Researcher: How does a small helical protein recognize a surface that offers mostly hydrocarbon, aromatic rings and backbone, with little charge to pair with? That is the problem at this site on a DoxX-like family protein from Lewinellaceae.

The target is: MSREKIGLALWGLAGLALLASGTAKVFGAEMMVNALGANTLWVGLIEWACVLAMFLPTTRQLGFFLCASYLGGVIATEWLTMGGVPIPGLVLNTLLYVGIALYSPSAMGYLLGGNKVE

The starting minibinder, with 65 residues in two helices, is: DIEEKIMETMQKIMKVTMKILETAIDAVKNPENYEELEKKMEKLFEEWLELLKEFLELIIEKLSQ

Backbone model:
């Protein structure tokens, strides 16, 4: 399996997990509403938008940015509100970064600081 | 140039996001430093929120053009 295909599998898996999580939020799963309160629907819709942007070829680069940024926010929010390192978010964000880097090193370079293509 | 500012803000957000991930990994590896790393996470999250706000303001400005 090529590096590109392995990368696609990893960021795609992270995307599917985010999609499932967003679906739970949109439909108001009790655990999500207990954690997020009144914002549960909006967070789910935002999560869907990030994932859809990543799965569409025309917006994929924007989607990589949105999903990575969202997962960073999730890690920080869950740690600071729940009192502990959130392992699921850590795993997903790691999968996303590794997946993007393997899939397209140039896309990863663009995300991290405008490429080292100096 | 609004598009250049948007890109700069996106890059800053990605740098903060990477530091958040690294801080979380550090906390798993070095649990004795948890309290120090938690304070670092608080600062990173504040920075992340400010940059996200800036990003959204720039997007709204661009859509208004």
């Amino acid at each position: 399996m090529s590096r590109e295909k392995i990368g696609l599998a990893l960021w795609g898996l992270a995307g599917l997990a985010l999609l499932a999580s967003g679906t739970a939020k949109v439909f108001g799963a009790e655990m999500m509403v207990n954690a997020l309160g009144a914002n549960t629907l909006w967070v789910g819709l935002i999560e869907w938008a990030c994932v859809l942007a990543m799965f569409l070829p025309t917006t994929r680069q924007l989607g990589f940015f949105l999903c990575a940024s969202y997962l960073g926010g999730v890690i920080a929010t869950e740690w600071l509100t729940m009192g502990g390192v959130p392992i699921p978010g850590l795993v997903l964000n790691t999968l996303l970064y590794v997946g993007i880097a393997l899939y397209s090193p140039s896309a990863m370079g663009y995300l991290l600081g405008g490429n080292k293509v100096e | 140039d609004i598009e250049e500012k948007i890109m700069e803000t996106m890059q800053k957000i990605m740098k903060v996001t990477m530091k958040i991930l690294e801080t979380a990994i550090d906390a798993v590896k070095n649990p004795e430093n948890y309290e120090e790393l938690e304070k670092k996470m608080e600062k990173l999250f504040e920075e992340w929120l400010e940059l996200l706000k800036e990003f959204l303001e720039l997007i709204i400005e661009k859509l208004s053009q």

Modeller: All structures and binding effects here are computed estimates that have yet to be checked by experiment. Each mutant is compared with the baseline, the best design up to that point.

Researcher: What does M18->I do in the binder's first helix?

Modeller: Predicted binding is much weaker. M18 lies against target Y97 and L112, and the mutant has no reliable placement on the target. Isoleucine is shorter and branches near the backbone, which may alter the fit in this starting context, but the cause is unresolved.

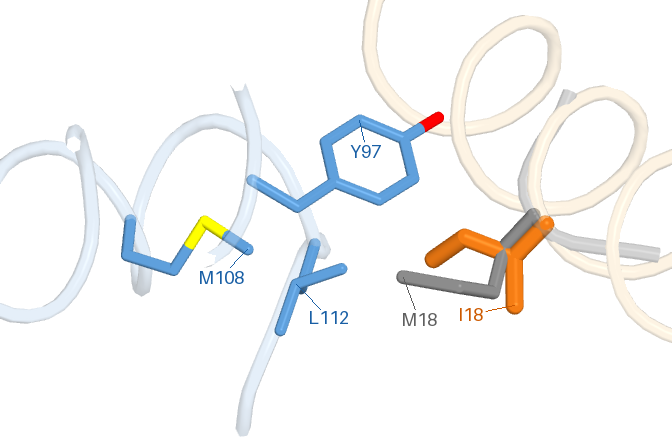
M18->I near target Y97, M108 and L112, with the old side chain gray, the new one orange and target residues blue. These views use one predicted model apiece and draw its polar contacts as dashes; the discussion ignores those that don't recur across predictions.

Researcher: And I20->T with A24->V, on the same helix?

Modeller: That mutant ranks far lower. I20 covers target G72, I75 and A76, while A24 only grazes I75, W79, V85 and L90. No dependable bound structure emerges. Threonine may put a hydroxyl into a nonpolar patch, or valine may crowd a narrow space, and either could be responsible.

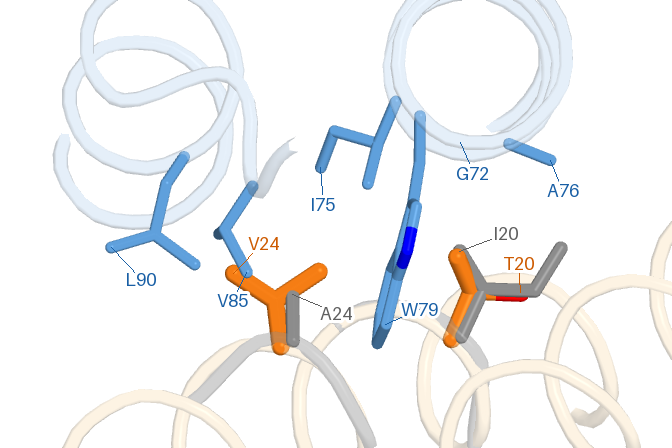
I20->T and A24->V, overlaid on the baseline pose, with target G72, I75, A76, W79, V85 and L90.

Researcher: How does I13->V fare?

Modeller: It gives a poorer predicted binder. I13 rests on the ring of target F65, and the mutant's position is uncertain. Valine has similar chemistry but is one carbon shorter, so reach probably matters here.

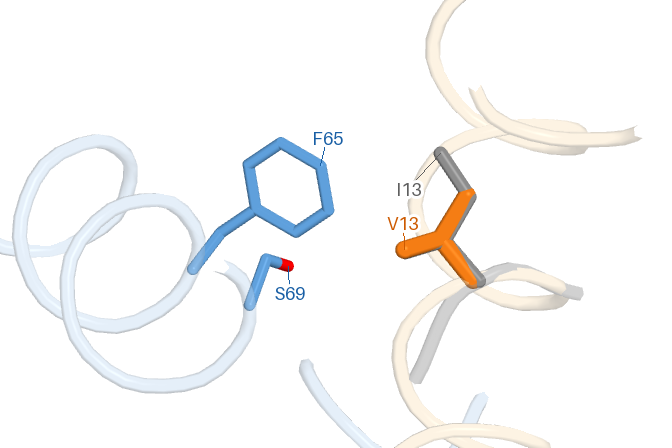
I13->V beside target F65 and S69.

Researcher: What about V28->S in the first helix with L37->A in the second?

Modeller: The pair is predicted to be strongly deleterious. V28 meets target V85 and L37 meets target W79. Both substitutions remove nonpolar surface, a plausible cost, but the mutant docks too ambiguously to show which contact suffers.

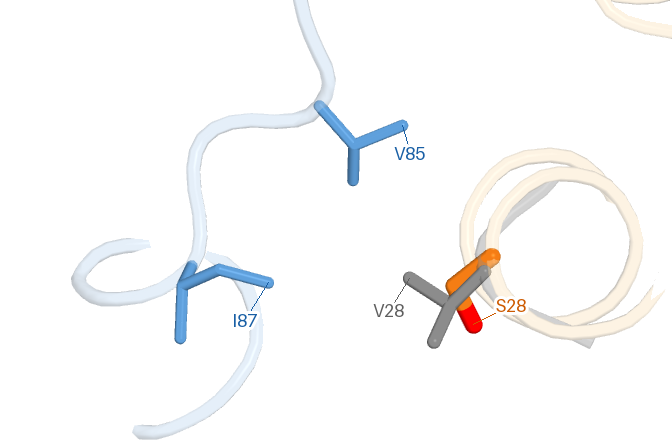
V28->S, overlaid on the baseline pose, near target V85 and I87.

Researcher: Suppose K15->M, L37->I and F45->M come together.

Modeller: The result is a far poorer predicted binder. In the baseline, K15 brushes target L112, L37 touches W79, and F45 spreads over A76 and L80. All the replacements are hydrophobic, yet no convincing complex forms in the model. Exchanging a flat ring for a flexible chain might hurt, though that effect cannot be separated from the others.

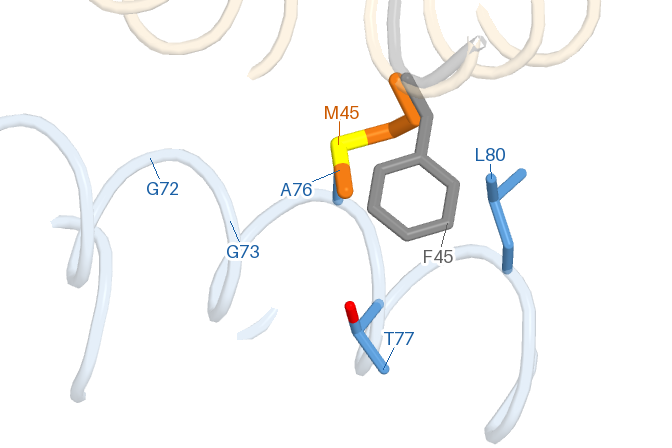
F45->M, overlaid on the baseline pose, with target G72, G73, A76, T77 and L80.

Researcher: What happens with M41->F in the second helix?

Modeller: It ranks much lower. M41 nestles among target A76, W79 and L80, and with phenylalanine the binding arrangement becomes unclear. Methionine can bend to suit an irregular hollow, whereas a broad, rigid ring probably cannot.

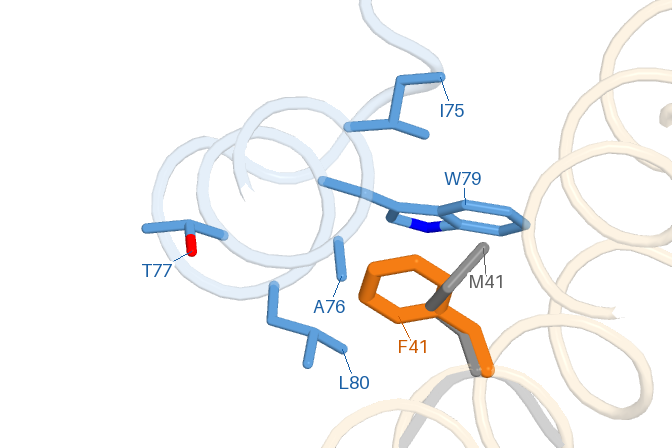
M41->F, overlaid on the baseline pose, among target I75, A76, T77, W79 and L80.

Researcher: And E38->T, about a turn away?

Modeller: Predicted binding is stronger, and this mutant becomes the baseline. E38 simply leans against target W79, whereas T38 hydrogen-bonds to it. A short, neutral side chain may provide that polar contact without the cost of stripping water from a charge. Elsewhere, binder Q11 gains a hydrogen bond to the backbone of target Y110, which may also contribute.

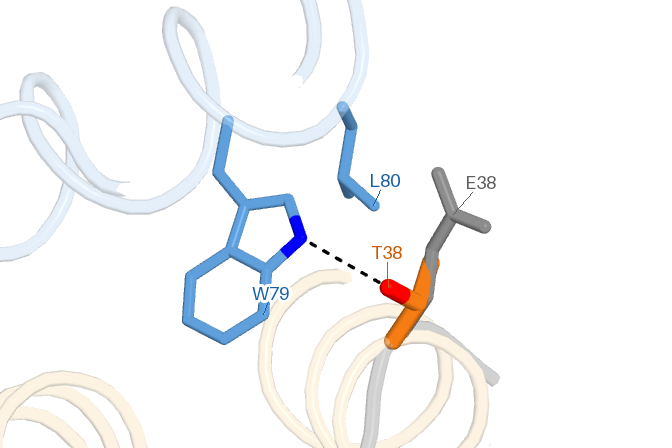
E38->T beside target W79 and L80.

Researcher: What does the neighbouring L37->Q do?

Modeller: It is predicted to be roughly neutral, so the baseline keeps leucine. Glutamine still lies along target W79, suggesting that its carbon chain can stand in for leucine's. Binder V28 loses contact with target V85, and binder Y34 loses its hydrogen bond to W79, with little net effect.

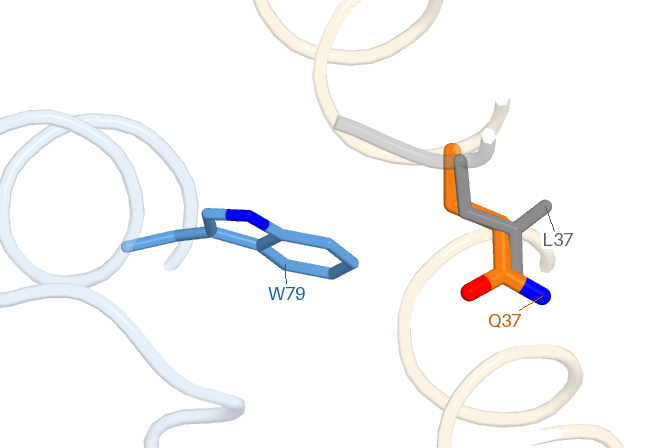
L37->Q beside target W79.

Researcher: How about M10->L with A27->K, both in the first helix?

Modeller: That combination ranks far lower. M10 contacts target F65, and A27 sits against target W79. The mutant cannot be positioned with any assurance. A long, charged lysine seems a poor substitute for a methyl group facing tryptophan, but leucine's branching could also disturb the fit at F65.

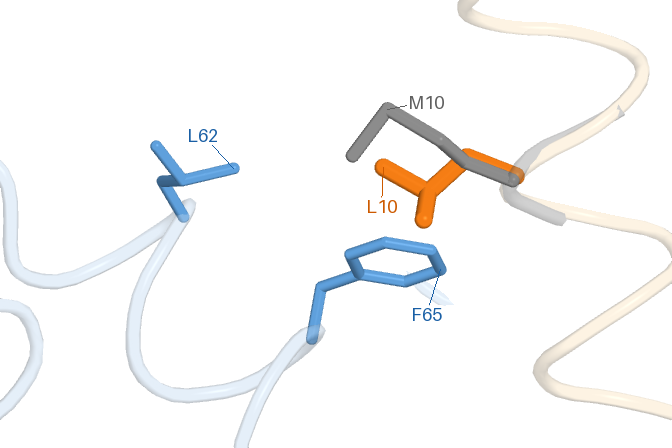
M10->L, overlaid on the baseline pose, near target L62 and F65.

Researcher: And L21->M together with Y34->F?

Modeller: This is a much better predicted binder, and both substitutions enter the baseline. M21 keeps leucine's contacts with target L90, N93 and Y97 and also reaches T94. F34 gives up tyrosine's hydrogen bonds to target W79 and the G84 backbone, but stays against both residues and adds G83.

Elsewhere, the backbone of binder M14 gains a hydrogen bond to target Y97, binder T17 settles against that ring, and binder I20 leaves target G72. Better overall seating may outweigh the lost hydrogen bonds, although neither substitution can take the credit alone.

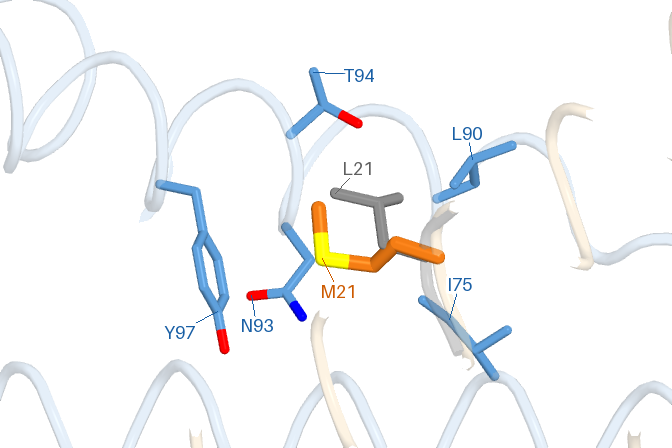
L21->M among target I75, L90, N93, T94 and Y97.

Researcher: What comes of T17->N with T38->D?

Modeller: Predicted binding is weaker, so both threonines stay. N17 keeps the contact with target Y97 and adds hydrogen bonds to S69 and the A68 backbone. D38, like threonine, hydrogen-bonds to target W79. However, binder K15 loses a hydrogen bond that it makes to the target L112 backbone in the baseline. That loss, or the cost of partly burying an amide and a charge, may exceed the gains.

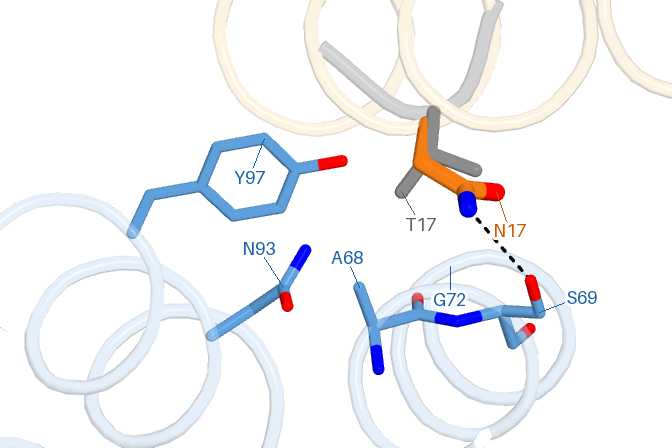
T17->N near target A68, S69, G72, N93 and Y97.

Researcher: What about M10->N with M18->I on this baseline?

Modeller: Together they are predicted to be highly deleterious. The methionines contact target F65 and the Y97 and L112 pair, respectively, and the mutant yields no trustworthy arrangement. A short, polar asparagine would be expected to cover F65 poorly, but its effect is entangled with isoleucine's.

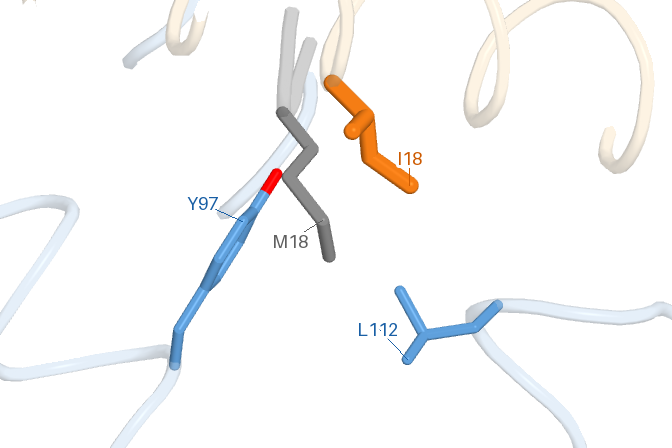
M18->I beside target Y97 and L112.

Researcher: How do K15->E and I25->V fare together?

Modeller: The mutant ranks much lower. K15 lies against target L112 and hydrogen-bonds to its backbone, while E15 makes no lasting contact with the target. V25 still touches target L90, as isoleucine does. Glutamate cannot donate a hydrogen bond to a backbone carbonyl as lysine can, making it the likelier cause, though the smaller valine may contribute.

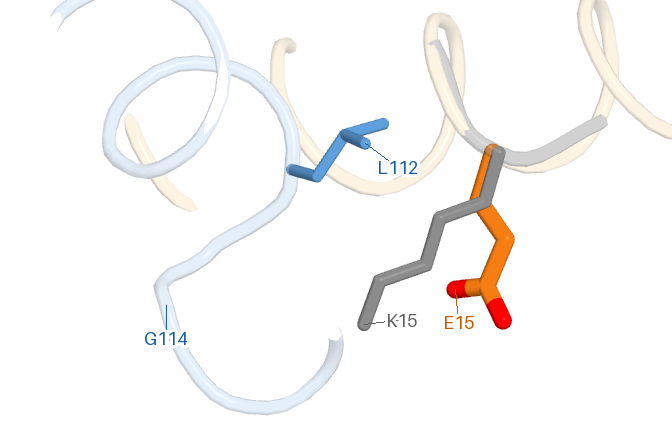
K15->E near target L112 and G114.

Researcher: And E22->F in the first helix?

Modeller: Predicted binding is essentially unchanged, and the baseline stands. Neither glutamate nor phenylalanine engages the target consistently, so the ring presumably has nothing to bury itself against.

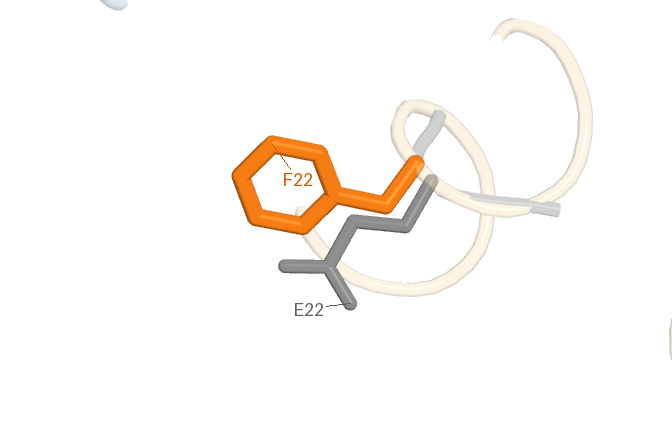
E22->F, with no target residue close enough to be drawn.

Researcher: What about D1->S, M18->I and L52->M together?

Modeller: This mutant ranks higher and becomes the baseline. Position 1, at the binder's tip, stays clear of the target. I18 keeps methionine's contacts with target Y97 and L112. M52, in the second helix, just reaches target S69, where leucine has no regular contact, and binder I13 and W48 now also press against S69.

Closer packing there may explain the gain, but no single substitution is shown to cause it. Since M18->I is strongly deleterious in the predictions for the starting design, its effect appears to depend on the surrounding sequence.

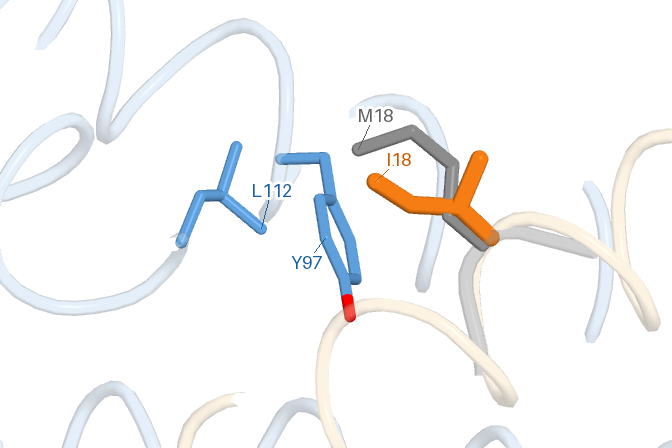
M18->I with target Y97 and L112.

Researcher: What does A24->M do?

Modeller: It makes a far poorer predicted binder. In the baseline, A24 fits against target W79 and L90, and the mutant has no well-defined docking position. Together with the earlier mutant containing valine here, this suggests room for little more than a methyl group.

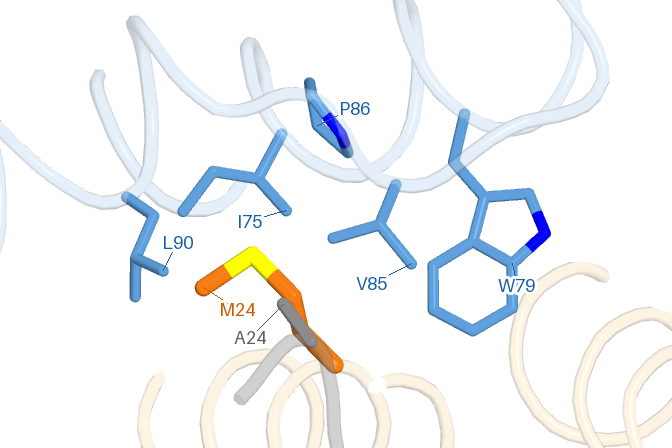
A24->M among target I75, W79, V85, P86 and L90.

Researcher: Which design comes out best overall?

Modeller: The one carrying D1->S, M18->I, L21->M, Y34->F, E38->T and L52->M. Its predicted binding is much stronger than the starting design's, and its interface is modelled with confidence.

Its sequence is: SIEEKIMETMQKIMKVTIKIMETAIDAVKNPENFEELTKKMEKLFEEWLELMKEFLELIIEKLSQ

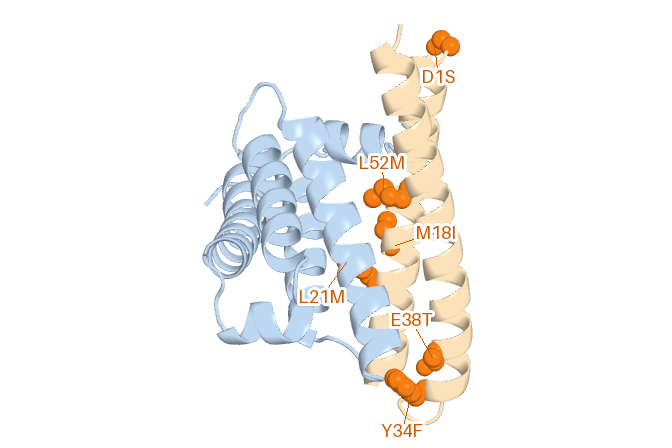
The final complex, with the target pale blue, the binder pale orange and side chains that differ from the start shown as orange spheres.

Researcher: So what does this target want from a binder?

Modeller: The predictions favor closely fitted nonpolar side chains around three aromatic residues. Target F65 is covered by binder M10, I13, M14 and F55, with isoleucine preferred to valine at 13. Target Y97 and its neighbours meet binder M14, T17, I18 and M21. Target W79 takes small residues at binder 24 and 27, a ring at 34 and a flexible methionine at 41, while binder F45 covers target A76 and L80. Binder position 37 accepts leucine or glutamine.

A few polar contacts complete the modelled interface. Binder T38 hydrogen-bonds to target W79, and binder Q11, K15 and W48 hydrogen-bond to the target backbone at Y110, L112 and S69, respectively.

The predictions argue most directly against bulk at binder 24, a rigid ring at 41 and shortening at 13. Combined substitutions also caution against polar replacements at 10, 20 and 28, lysine at 27 and an acid at 15. Extra hydrophobic surface or hydrogen bonds are no guarantee of stronger predicted binding, since their value appears to depend on how the whole binder sits.